The target was FliT, a flagellar protein from Larsenimonas. Its binding site ran along several helices, where leucine, isoleucine and aromatic side chains lay among polar and charged ones.

Target sequence: MNANVTPRACYQALHKTTEALLSAAREGRFEELTERQQAYQRAFDRVAAIDTALGEADKQFEGKDELIRDVLAMNSELTRLIKEARTSLDKDTAGQQRTDKARLAYLSQSS

Starting minibinder, 79 residues long: MSKIEKLEEKLEKLIEKAEKMMEKVEKGEIEGVDIEEFIEEIDFDELGEAFKDDKSLILGYQYLPLVISGIILYIRLNQ

Modelled complex:
């Protein structure tokens, strides 16, 4: 079926899956993040395979560096969003623990 | 320490190492073999299965491979 898979096609698929992953993260749809990350990883593996299989000149194509820069920019935004989501969840948990600790400290003073 | 707490500690150490590697790769101090050796330290299947039901832990599990992928792409763009 895909006998003529090219480096351009592989990198374009990586770009598309990265966009889909970023879109889910921006909308807070974390259940979708697992499935979209799997698609991203498959696309990334195909990029790695074709880069390894081809000689240096054969893996180049017009616009490759710009495409990689785009993916890196999306990857940076994506990791930032996920790190912020982790921090937000940790703050909510810590806030609940701090409220409980303040209540316990108050009760200790009254004894 | 519980198995989940040990894996959580392991995940946090891996994340710290990956973030330090990203800083180093921007300085040209990390090569492809260094990241390949790091990846070999990680049992992604074990971490994914352990953390699938915890919203905070699963985000860390998803974060780590994305940082790694960014390092690899950075190396390819600049080498």
């Amino acid at each position: 079926m895909n006998a003529n898979v090219t480096p351009r096609a592989c990198y374009q698929a990586l770009h598309k899956t990265t966009e889909a992953l970023l879109s889910a993260a921006r909308e807070g749809r974390f259940e979708e993040l697992t499935e979209r990350q799997q698609a991203y990883q498959r696309a990334f593996d195909r990029v790695a395979a074709i880069d390894t299989a081809l000689g240096e000149a054969d893996k180049q194509f017009e616009g490759k560096d710009e495409l990689i820069r785009d993916v890196l920019a999306m990857n940076s935004e994506l990791t930032r969003l996920i790190k912020e989501a982790r921090t937000s969840l940790d703050k909510d948990t810590a806030g609940q623990q701090r409220t409980d600790k303040a209540r316990l400290a108050y009760l200790s003073q009254s004894s | 320490m519980s198995k989940i707490e040990k894996l959580e500690e392991k995940l946090e150490k891996l994340i710290e190492k990956a973030e330090k590697m990203m800083e180093k790769v921007e300085k040209g101090e990390i090569e492809g073999v260094d990241i390949e050796e790091f990846i070999e330290e990680i049992d992604f299947d074990e971490l994914g299965e352990a953390f699938k039901d915890d919203k905070s832990l699963i985000l860390g599990y998803q974060y780590l491979p994305l940082v790694i992928s960014g390092i690899i792409l950075y190396i390819r763009l600049n080498q």

The binder met this site mainly through its fourth helix, while its first helix supplied salt bridges. All structures and binding effects described here were predicted by computer, not measured. Mutations always refer to the binder and lay in its fourth helix unless noted. Each mutant was built from, and compared with, the best design so far, called the template.

The first mutant was E12Q/G60S/L73F. Glu12, in the first helix, had formed a salt bridge with target Arg86, which Gly60 grazed, and Leu73 had nestled among target Leu14, Phe44, Val71 and Leu72. With these mutations, predicted affinity fell sharply. No reliable bound structure emerged, so lost charge pairing and crowding by the larger side chains were only possible explanations.

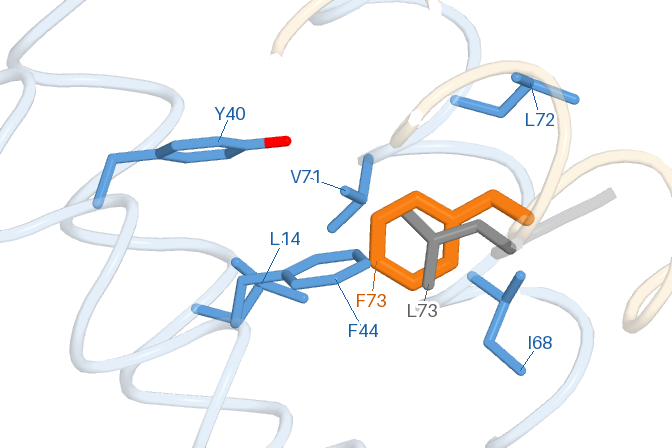
L73F is shown with the old side chain in gray, the new one in orange, and target Leu14, Phe44, Val71 and Leu72 in blue. Only one of the repeated predictions is pictured each time, with dashes for its possible hydrogen bonds; the discussion ignores those that don't recur across predictions.

L59Q/Q62S/L66T changed successive turns of the helix. Leu59 had rested on target Phe30, Ile82, Ala85 and Arg86; Gln62 on target Leu33 and Gln37, with a hydrogen bond to Thr34; and Leu66 on target Tyr40 and Leu78, with a backbone hydrogen bond to Asn75. In this mutant, modelled recognition of FliT was far poorer. Its placement was uncertain, but replacing two leucines with polar residues probably sacrificed hydrophobic burial.

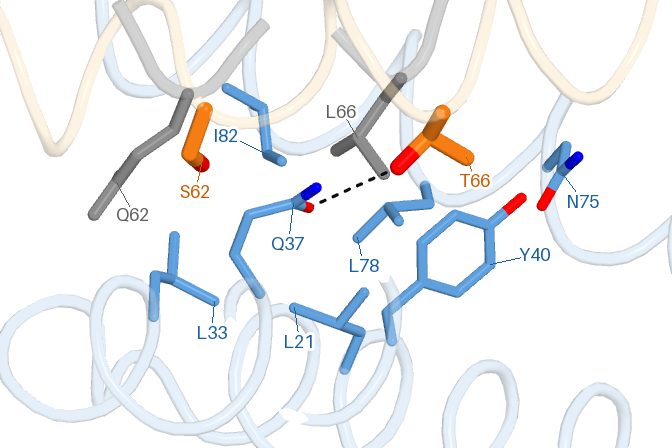
L66T and Q62S are shown with target Leu33, Gln37, Tyr40 and Leu78.

K55E/Q62L/Y63K was evaluated next. Lys55 had brushed target Leu89, Gln62 had bonded to target Thr34, and Tyr63 had covered target Thr79, Ile82 and Lys83. This binder was predicted to bind much more weakly than the template. Leu62 reached target Leu33, Gln37 and Ile82, but Lys63 kept only target Thr79, and the salt bridge from binder Glu19 to target Lys83 disappeared. A new positive charge near that lysine may have been unfavorable.

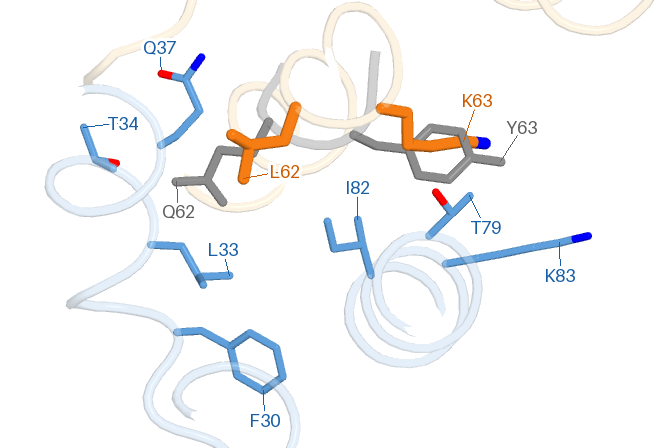
Q62L and Y63K are shown with target Leu33, Gln37, Thr79, Ile82 and Lys83.

Y63D/L77F replaced the same tyrosine along with Leu77, which had lain against target Asp65, Ile68 and Arg69. Through this pair of changes, computed affinity dropped steeply. The complex could not be modelled with confidence. Aspartate, short and charged, was plausibly a poor substitute for a ring beside target Ile82, although neither mutation was tested alone.

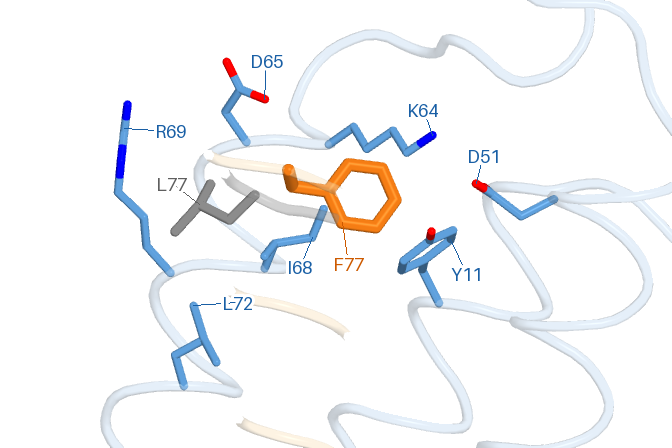
L77F is shown with target Asp65, Ile68 and Arg69.

In S69P/G70I, Ser69 had hydrogen-bonded to target Tyr40 and touched target Phe44, while Gly70 had only skimmed target Leu72 and Asn75. Predicted recognition was much poorer in this mutant. Pro69 still met both aromatic rings and Ile70 pressed against the glycine's neighbors, but binder Leu66 lost its bond to target Asn75, and binder Leu73 lost target Leu14. Proline lacks the amide hydrogen that a helix uses for bonding, so it may have distorted this segment.

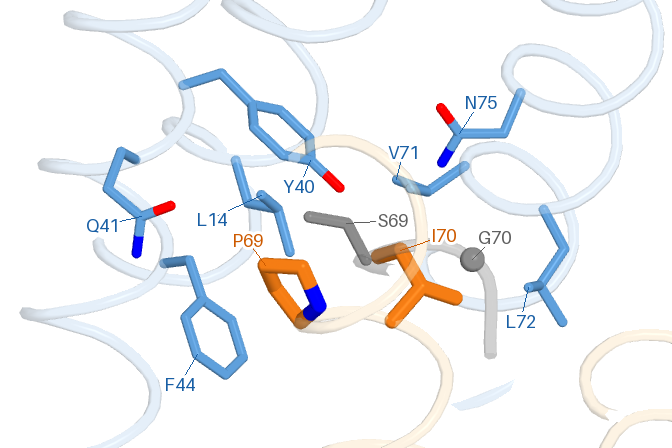
S69P and G70I are shown with target Tyr40, Phe44, Leu72 and Asn75.

L59V/G60A/V67G altered Leu59, which had spanned target Phe30, Ile82, Ala85 and Arg86, together with Gly60 and Val67, in faint contact with target Arg86 and Thr79 respectively. This binder was expected to bind far more weakly than the template. Ala60 leaned on target Arg86, but Val59 reached only target Phe30 and Ile82, and Gly67 made no lasting contact. Valine's shorter reach and glycine's tendency to loosen helices could both have contributed.

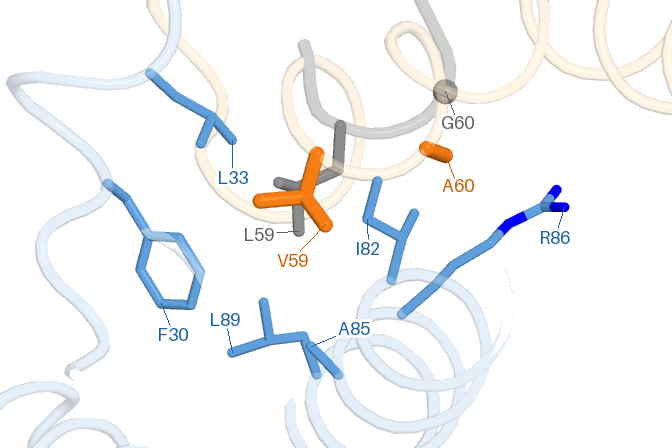
L59V and G60A are shown with target Phe30, Ile82, Ala85 and Arg86.

S56T/S69I/L77R replaced two serines, hydrogen-bonded to target Asp90 and Tyr40 respectively, and the leucine beside target Asp65, Ile68 and Arg69. With the binder so modified, its modelled affinity fell a long way. Thr56 made a backbone hydrogen bond with target Arg86 instead, and Ile69 kept the aromatic contacts without the hydrogen bond. Arg77 touched target Ile68 but sat close to target Arg69, suggesting repulsion between like charges.

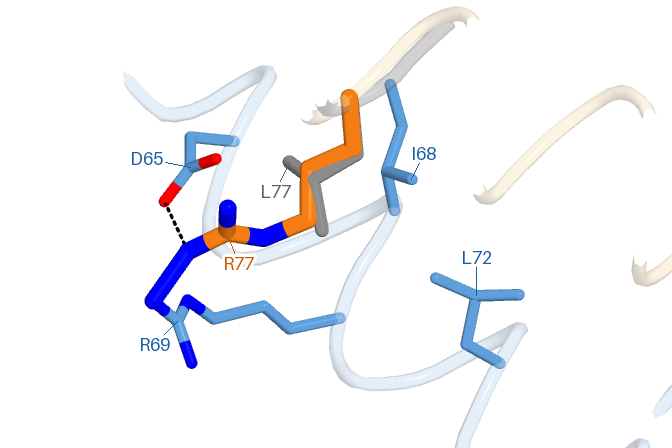
L77R is shown with target Asp65, Ile68, Arg69 and Leu72.

In L66Q/R76D/L77D, Leu66 had contacted target Tyr40 and Leu78, Arg76 had formed a salt bridge with target Asp51, and Leu77 had adjoined target Asp65 and Ile68. Computed recognition of FliT was far poorer. No dependable pose was found. Two new carboxylates near target aspartates, and the loss of two hydrophobic side chains, were likely liabilities.

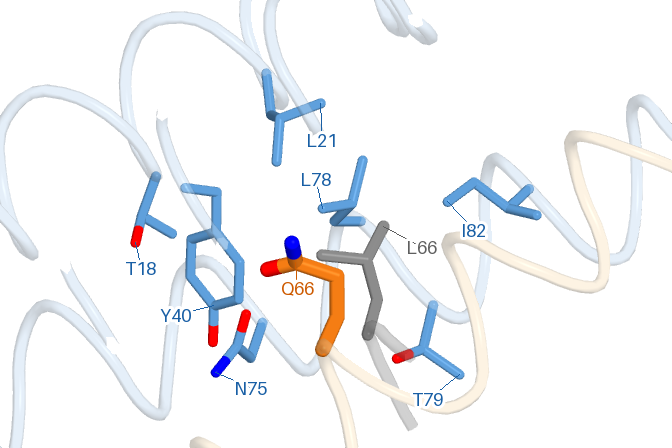
L66Q is shown with target Tyr40, Asn75 and Leu78.

Next came E12D/Y63T/L77F. Glu12 had paired with target Arg86, Tyr63 had covered target Thr79, Ile82 and Lys83, and Leu77 had met target Asp65, Ile68 and Arg69. This binder was predicted to bind about as strongly as the template, which stayed in place. Asp12 preserved the salt bridge, Thr63 touched target Ile82, Phe77 moved to target Asp51, and binder Tyr74 gained target Leu72. Phenylalanine at 77 was thus tolerable in this company, casting more suspicion on the aspartate in Y63D/L77F.

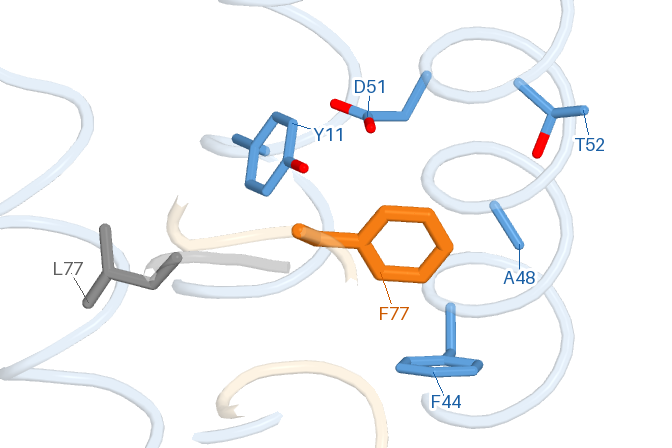
L77F is shown with target Tyr11, Phe44 and Asp51, the old binder being overlaid on the new pose.

L59I/V67I/L77S changed Leu59 beside target Phe30 and Ile82, Val67 at the fringe of target Thr79, and Leu77 beside target Ile68. These mutations lowered predicted affinity greatly. There was no trustworthy structure to explain why. Serine offered little nonpolar surface, and isoleucine, which like valine branches close to the backbone, may have fitted position 59 less well than leucine.

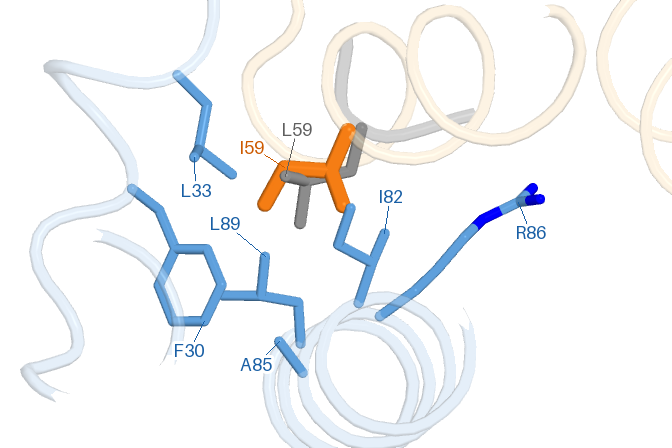
L59I is shown with target Phe30, Ile82, Ala85 and Arg86.

In V25A/K55P/I72V, Val25 of the first helix had made no stable target contact, Lys55 had brushed target Leu89, and Ile72 had rested on target Phe44. Modelled recognition was better, and this mutant became the template. The new residues behaved much like the old, while binder Leu66 gained target Thr79 and binder Tyr74 gained target Leu72. The helix may have settled differently, but the contacts did not clearly explain the gain, since the Tyr74 contact had also appeared in mutants predicted to be weaker.

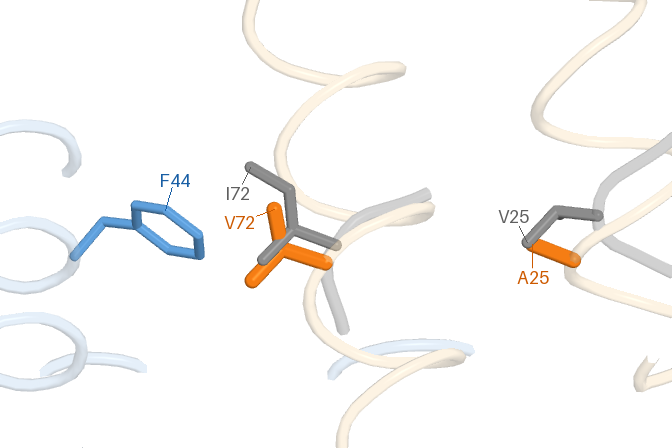
I72V and V25A are shown with target Phe44.

Q62L/S69T/L73F was made on this new template. Gln62 had hydrogen-bonded to target Thr34 and Gln37, and Ser69 to target Tyr40; Leu73 had sat among target Leu14, Phe44, Ile68, Val71 and Leu72. The mutant was computed to bind much more weakly. Leu62 touched target Leu33 and Gln37 without hydrogen bonds, Thr69 kept its bond, and Phe73 gained target Tyr11 and Val47 but lost Phe44. Both L73F mutants had now fared badly, suggesting that shape mattered more than bulk here.

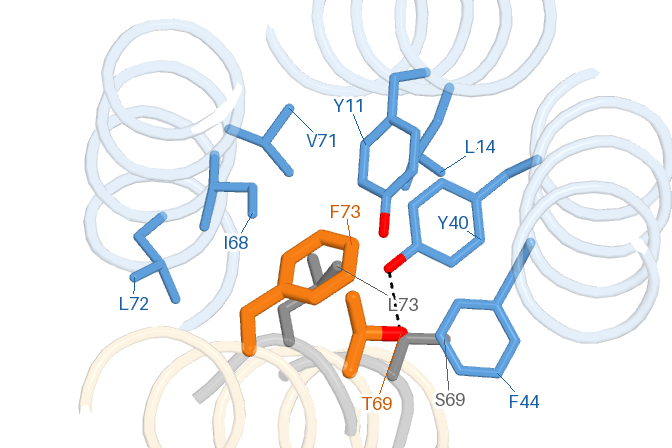
L73F and S69T are shown with target Tyr11, Leu14, Tyr40 and Phe44.

L59R/L73A replaced leucines near opposite ends of the helix, one against target Phe30 and Ile82, the other against target Leu14 and Phe44. With both replaced, expected affinity fell sharply. The binder could not be placed reliably. Arginine probably brought unwelcome charge near target Arg86, and alanine would have left a hydrophobic pocket underfilled.

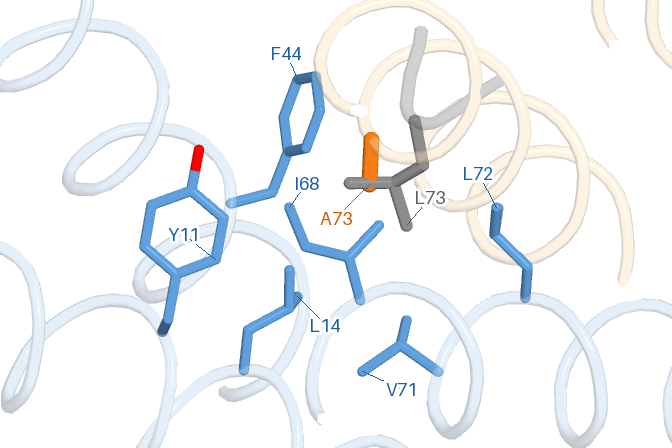
L73A is shown with target Leu14, Phe44, Ile68, Val71 and Leu72.

In Q62E/R76H/L77I, Gln62 had bonded to target Thr34 and Gln37, Arg76 had paired with target Asp51, and Leu77 had touched target Asp65, Ile68, Arg69 and Leu72. Predicted recognition was far poorer. Glu62 still bonded to target Thr34, but His76 exchanged the salt bridge for hydrogen bonds to target Tyr11 and Asp51. Ile77 kept only target Ile68 and Arg69, and binder Leu73 lost target Val71. Together these changes suggested a looser hold at the helix's end.

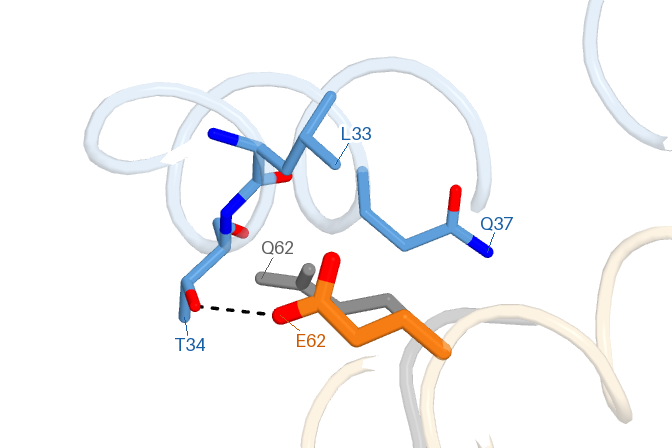
Q62E is shown with target Leu33, Thr34 and Gln37.

E19V/Y74L replaced Glu19, the first-helix partner of target Lys83, and Tyr74, which had leaned on target Leu72. This binder was modelled as binding much more weakly than the template. Leu74 kept its contact, but Val19 made no steady one. Hydrogen bonds from binder Gln62 and Ser69 changed, and binder Leu73 lost target Phe44. The salt bridge may have helped to orient the binder, though its effect was not isolated.

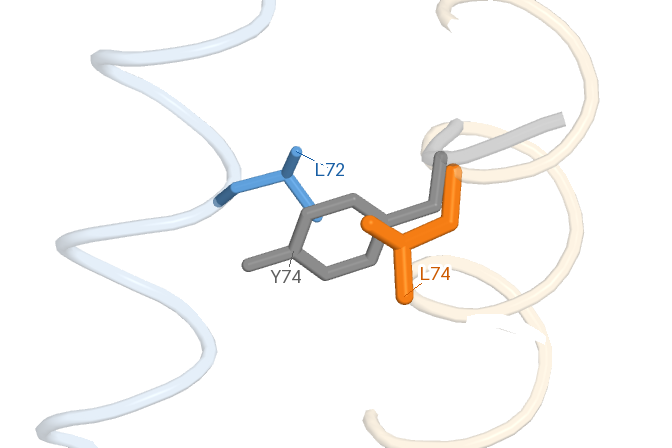
Y74L is shown with target Leu72.

In L66D/R76Q, Leu66 had lain against target Tyr40, Leu78 and Thr79, and Arg76 had paired with target Asp51. Through these mutations, computed affinity declined steeply. No convincing complex was obtained. Burying a carboxylate means stripping away its water, a probable cost at position 66, and neutral glutamine could not replace the salt bridge.

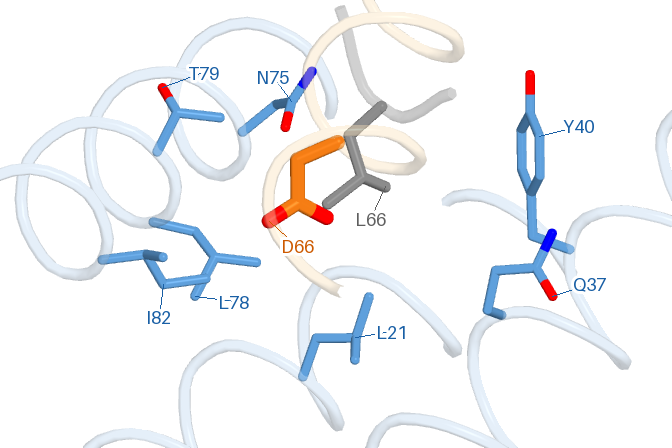
L66D is shown with target Tyr40, Asn75, Leu78 and Thr79.

In Q62F/P65L, Gln62 had hydrogen-bonded to target Thr34 and Gln37, while Pro65 had scarcely reached target Gln37 and Gln41. Predicted recognition was better, and both mutations were kept. Phe62 lay across target Leu33, Thr34 and Gln37, and Leu65 also met target Gln37, although binder Tyr63, Leu66 and Leu73 lost target Ile82, Thr79 and Ile68 respectively. The broad ring may have compensated for the lost hydrogen bonds, and removing proline may have steadied the helix; neither mutation could be credited alone.

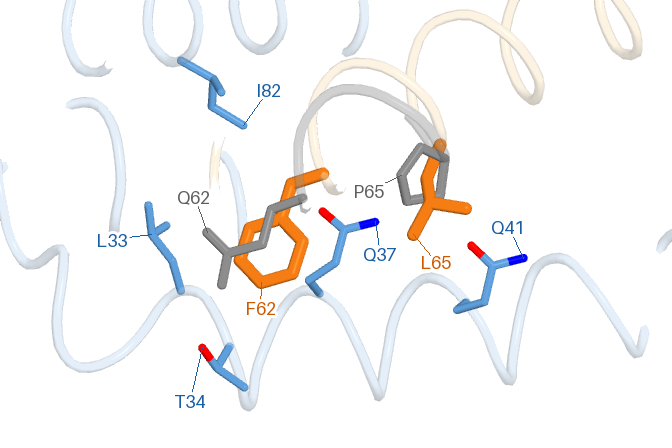
Q62F and P65L are shown with target Leu33, Thr34, Gln37 and Gln41.

The best design overall carried V25A/K55P/Q62F/P65L/I72V and was predicted to bind better than the starting one.

Final sequence: MSKIEKLEEKLEKLIEKAEKMMEKAEKGEIEGVDIEEFIEEIDFDELGEAFKDDPSLILGYFYLLLVISGIVLYIRLNQ

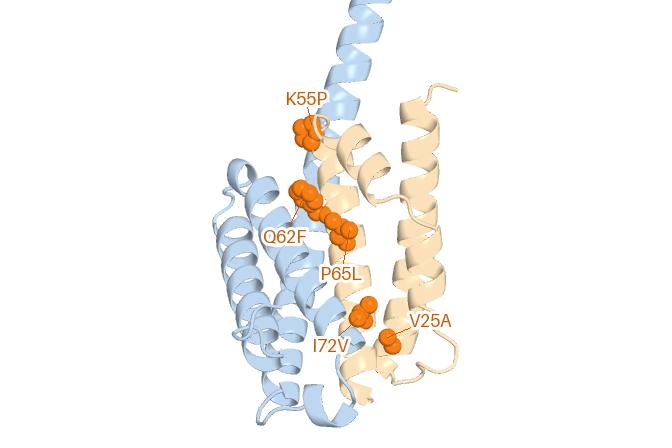
The final complex is shown with the target in pale blue, the binder in pale orange, and side chains that differ from the start as orange spheres.

Taken together, the predictions favored a helix presenting leucines at binder positions 59, 66 and 73 to FliT's nonpolar patches around Ile82, Tyr40 and Phe44. Binder Tyr63 and Leu77 extended this face, with threonine and phenylalanine tolerated there in one combination. Phe62 with Leu65, and Val72 with Ala25 and Pro55, were favored as sets. Around this core, the preferred designs kept acidic residues at binder positions 12 and 19 opposite target Arg86 and Lys83, arginine at 76 opposite target Asp51, and small serines at 56 and 69.

Because mutations always came in groups, the cautions remained inferences. The predictions disfavored mutants that made the core leucines polar, charged, shorter or differently shaped, removed salt bridges, placed like charges together, or introduced proline or glycine into the middle of the binding helix.